Student: The target is yeast Vts1p: GSNVFNNTITHPNAGPTSATSTSTSSNGNTPLSSNSSMNPKSLTDPKLLKNIPMWLKSLRLHKYSDALSGTPWIELIYLDDETLEKKGVLALGARRKLLKAFGIVIDYKERDLIDRSAY
The starting nanobody, numbered sequentially along its chain, is: QVQLVESGGGSVQAGGSLRLSCAASGKTDSIMVFGWFRQAPGKEREGVAALRAIVDRTYYADSVKGRFTVSLDNAKNTVYLQMNSLKPEDTALYYCAATTRQLKYPLEPGGYAYWGQGTQVTVSA
How does it sit?

Tutor: Every structure and outcome here is computed, not measured. In CDR2, Arg52 and Arg57 form salt bridges with target Glu110, which Tyr59 hydrogen-bonds. Arg57 also pairs with target Asp107, near the like-charged Arg111. Binder Met32, Ile54 and Val55 cover target Leu99, Lys100 and Gly103. CDR3's Gln102 and Lys104 rest on target Tyr78, while CDR1's Asp29 and framework Asn74 meet the target's N-terminal stretch.

Student: Up, down or flat: how does Asp29→Asn/Tyr59→Asn affect binding?

Tutor: Down, in the prediction. Asp29 lay against target Ser2 and Asn3, and the shorter Asn59 probably cannot reach target Glu110. No reliable pose emerges to check that.

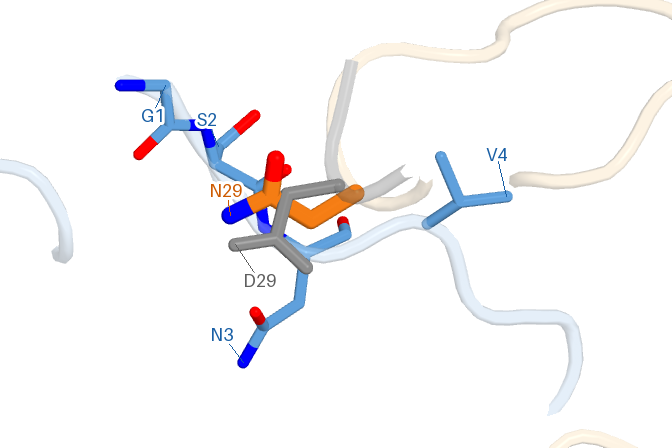
Asp29→Asn on the earlier pose (old side chain gray, new orange), with target Ser2 and Asn3 in blue. Only one of the repeated predictions is pictured each time, with dashes for its possible hydrogen bonds; the text follows the consensus of the predictions, so the two can differ.

Student: If we make Ile31→Phe/Arg52→Leu/Lys104→Trp, do we lose affinity?

Tutor: Yes, predicted affinity falls sharply, and the pose is uncertain. Leucine cannot keep Arg52's salt bridge, though the bulky rings replacing Ile31, which had no steady contact, and Lys104, beside target Tyr78, may also matter.

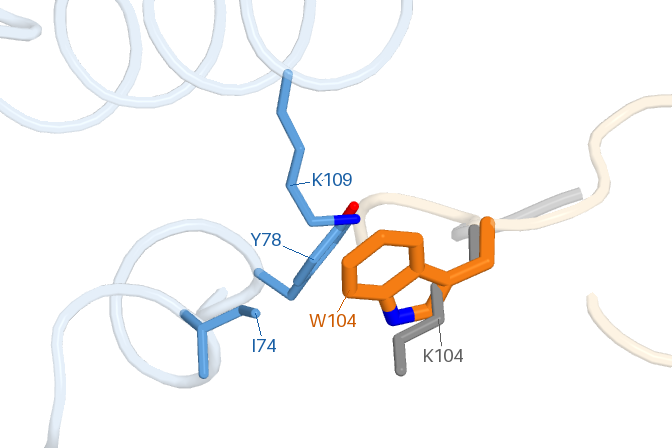
Lys104→Trp on the earlier pose, near target Tyr78.

Student: Does Arg52→His/Val55→Met retain less affinity than the reference, our best design so far?

Tutor: Yes, much less is predicted, with no dependable pose. Short, mostly neutral histidine is a poor partner for target Glu110, and methionine may crowd target Gly103, where valine fitted.

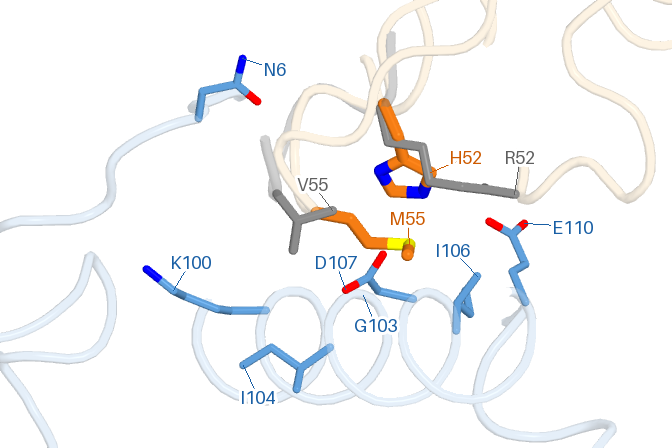
Arg52→His/Val55→Met on the earlier pose, with target Gly103 and Glu110.

Student: What consequence does Arg52→Leu/Ile54→Thr/Tyr59→Asn have?

Tutor: Modelled binding becomes far weaker, and the placement is unclear. Two partners of target Glu110 go at once, and threonine offers less hydrophobic surface to target Leu99 and Lys100.

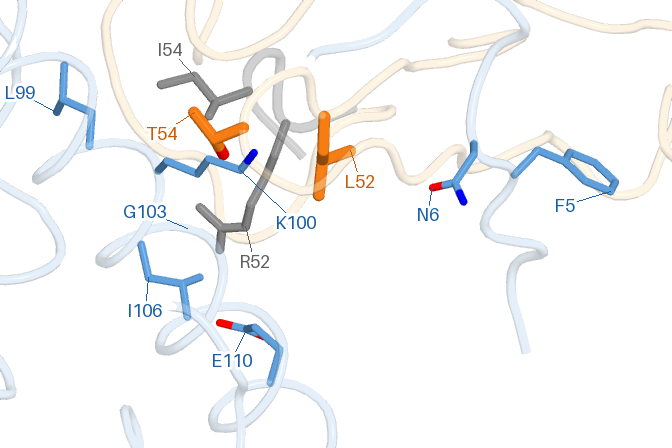
Arg52→Leu/Ile54→Thr, with target Leu99, Lys100 and Glu110.

Student: Up, down or flat for Phe34→Met/Ala53→Val?

Tutor: Up, by prediction, so this becomes the reference. Position 34 in CDR1 has no steady contact before or after, and position 53 in CDR2 goes from grazing target Phe5 to grazing Ile9. The pose shifts, but these contacts don't explain the gain.

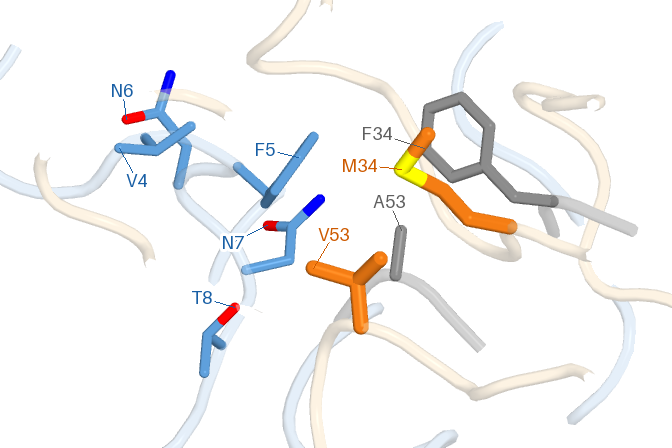
Phe34→Met/Ala53→Val, with target Val4 through Thr8.

Student: Do we lose affinity with Asp29→Glu/Val53→Tyr?

Tutor: Yes, computed affinity falls. In the new reference, Asp29 forms a salt bridge with target Arg96, which glutamate only brushes. Tyr53 finds no steady partner, and as the binder moves, Arg52 leaves target Ile106.

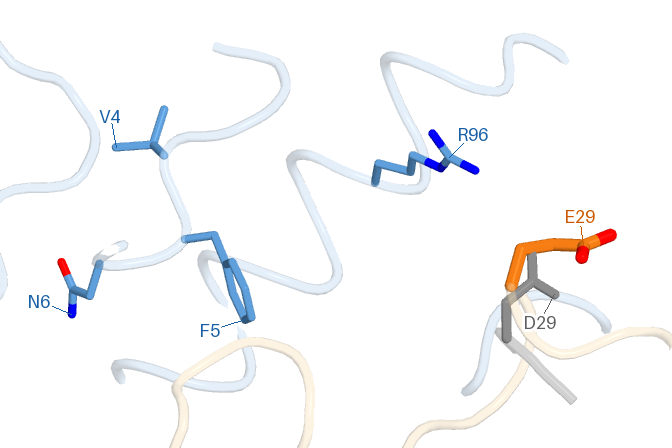
Asp29→Glu, with target Phe5 and Arg96.

Student: Does Thr28→Lys/Asp29→Asn/Arg57→Tyr retain less affinity?

Tutor: Yes, far less is expected, and no pose is trustworthy. Thr28 had no steady contact, but the other mutations remove charges paired with target Arg96, Asp107 and Glu110, a likely cost.

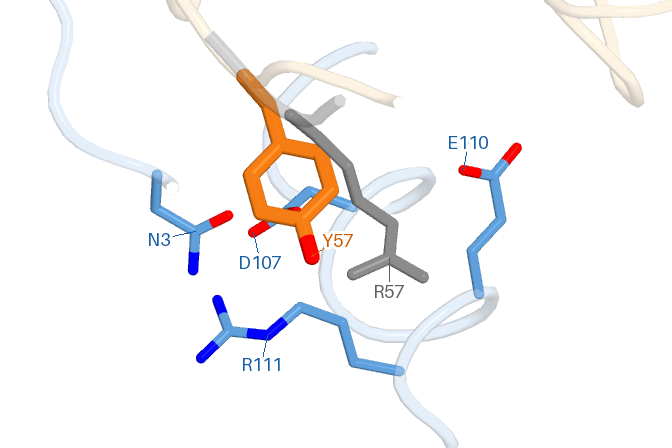
Arg57→Tyr, with target Asp107, Glu110 and Arg111.

Student: What does Ser30→Leu/Arg57→Glu do to binding?

Tutor: It becomes much weaker in the model, without a settled pose. Ser30 had no steady partner. Glutamate might suit target Arg111, but it would face the acidic Asp107 and Glu110, probably turning attraction into repulsion.

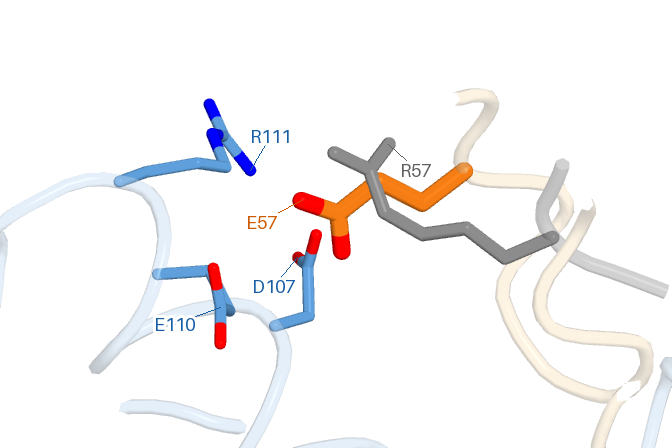
Arg57→Glu, with target Asp107, Glu110 and Arg111.

Student: Which way does Ile54→Asn/Val55→Met move binding?

Tutor: Far down, in the prediction. Position 54 trades packing against target Leu99 and Lys100 for a hydrogen bond to Leu99's backbone. Position 55 keeps target Gly103 and Asp107 but loses Ile104. The shifted binder gains contacts with target Asn3 and Phe5 while breaking the Arg96 salt bridge. These gains apparently cannot repay the losses.

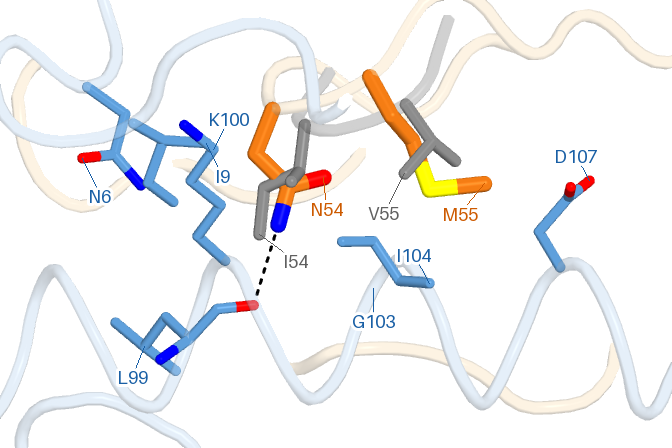
Ile54→Asn/Val55→Met, with target Leu99, Gly103 and Ile104.

Student: If we make Asp29→Phe/Ser30→Thr/Val55→Leu, do we lose affinity?

Tutor: No, predicted affinity rises greatly, and this becomes the reference. The pose shifts: position 29 leaves target Arg96 and lays its ring against Asp81, Glu82 and Glu85, presumably along their carbon portions. Thr30 hydrogen-bonds to target Asp81, and Leu55 keeps target Gly103 and Ile104 while releasing Asp107. Framework Ala24 and Asn77 now meet target Phe5, and Arg57 clears target Arg111. No single mutation can take the credit.

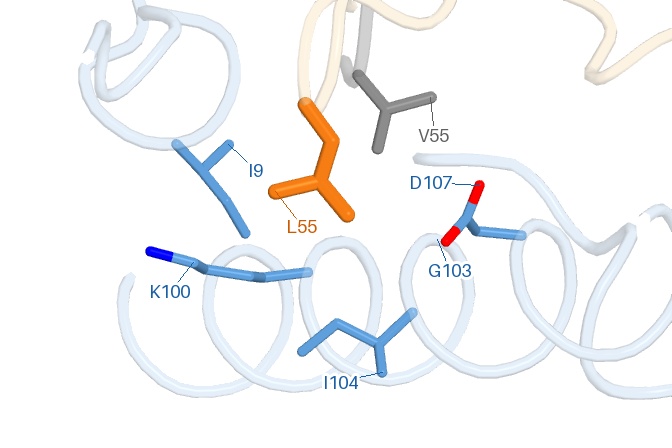
Val55→Leu, with target Gly103, Ile104 and Asp107.

Student: Does Arg52→Ile/Ile54→Pro hold less affinity than that reference?

Tutor: Yes, far less as computed, with no credible pose. Arg52 touched target Ile106 and paired with Glu110, and isoleucine cannot supply the charge. Proline may distort CDR2 where Ile54 met target Leu99.

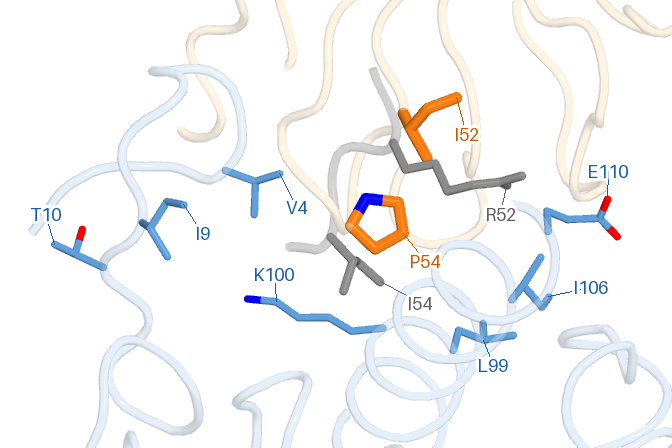
Arg52→Ile/Ile54→Pro, with target Leu99, Ile106 and Glu110.

Student: What follows from Phe29→His/Arg57→Tyr?

Tutor: Predicted binding becomes much weaker, and the pose is unresolved. Tyrosine again removes the charge facing target Asp107 and Glu110, while the smaller, more polar histidine may cover the target's Asp81 patch less well.

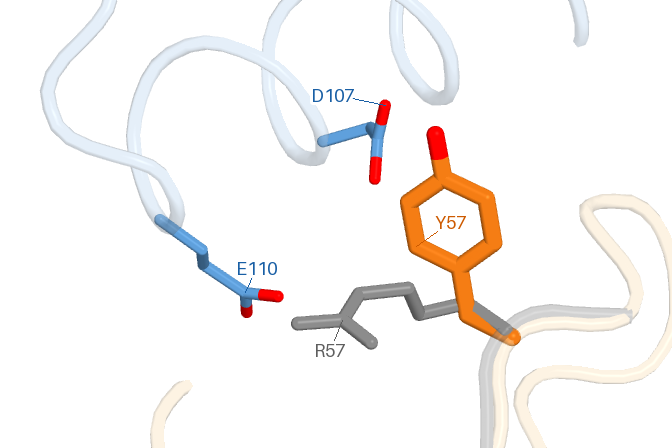
Arg57→Tyr on the earlier pose, with target Asp107 and Glu110.

Student: Up, down or flat for Lys27→Thr/Ile54→His/Lys104→Val?

Tutor: Steeply down, the model says, with no convincing pose. Lys27 only skimmed target Gly1, so disturbed packing is the likelier cause, either Ile54's on target Leu99 or Lys104's on target Tyr78.

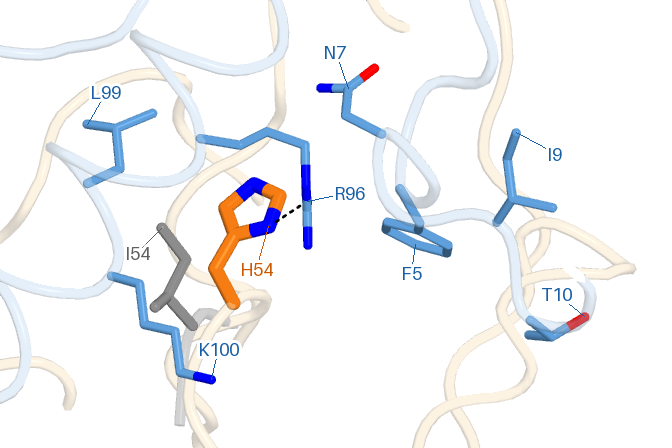
Ile54→His, with target Leu99 and Lys100.

Student: Does Leu55→Val/Asp56→Gly cost affinity?

Tutor: No, a gain is predicted, and this step sets a new reference. Valine touches target Gly103 and Ile104 just as leucine did, and position 56 has no steady contact either way. Glycine may ease the CDR2 turn, but the contacts offer no explanation.

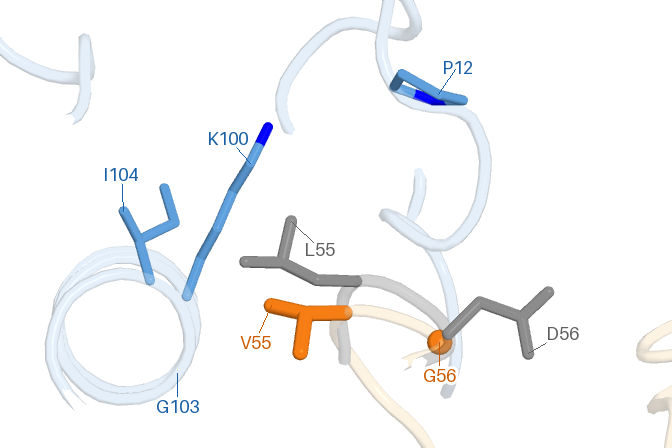
Leu55→Val/Asp56→Gly, with target Gly103 and Ile104.

Student: Does Phe29→Asp/Met34→Tyr retain less affinity?

Tutor: Yes, much less is predicted. Asp29 returns to target Arg96, leaving an acidic patch that would probably repel it. The pose shifts and Thr30's hydrogen bonds to target Asp81 break. Met34 had come to rest on target Phe5; tyrosine loses that contact, as does Ala24. Ile54's new contact with target Gly103 seems little compensation.

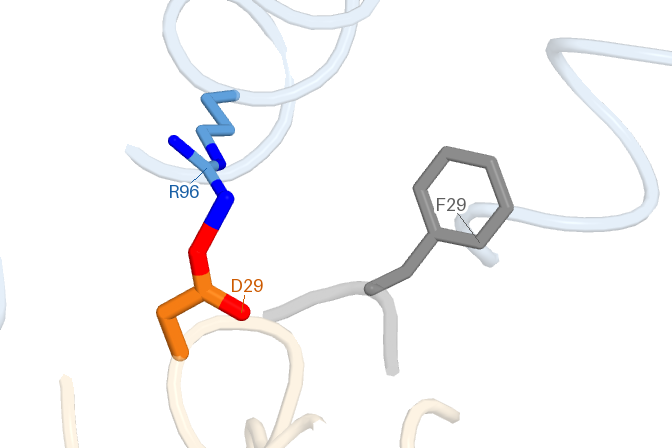
Phe29→Asp beside target Arg96, with the old binder laid onto the new pose.

Student: Which design is best overall?

Tutor: The one carrying Asp29→Phe/Ser30→Thr/Phe34→Met/Ala53→Val/Asp56→Gly, with position 55 back to valine. Its interface is confidently modelled, and it is predicted to bind far better than the start: QVQLVESGGGSVQAGGSLRLSCAASGKTFTIMVMGWFRQAPGKEREGVAALRVIVGRTYYADSVKGRFTVSLDNAKNTVYLQMNSLKPEDTALYYCAATTRQLKYPLEPGGYAYWGQGTQVTVSA

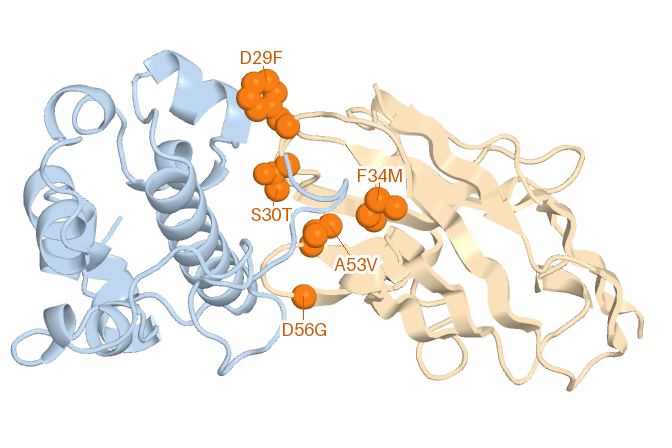
The final complex, target pale blue and binder pale orange, with side chains that differ from the start as orange spheres.

Student: What does this target want from a binder?

Tutor: The predictions favor arginines at 52 and 57, plus Tyr59, facing the target's acidic Asp107 and Glu110 patch. They favor hydrophobic side chains along the same helix: Met32 and Ile54 at target Leu99, and valine or leucine at 55 over target Gly103 and Ile104. In CDR1 they favor Phe29 and hydrogen-bonding Thr30 around target Asp81, with Ile31, Met34 and the framework against target Phe5. Gln102 and Lys104 stay on target Tyr78.

They disfavor removing either arginine's charge, putting polar residues or proline at 54, and placing methionine at 55. Every step combined mutations, so each single-position preference remains an inference.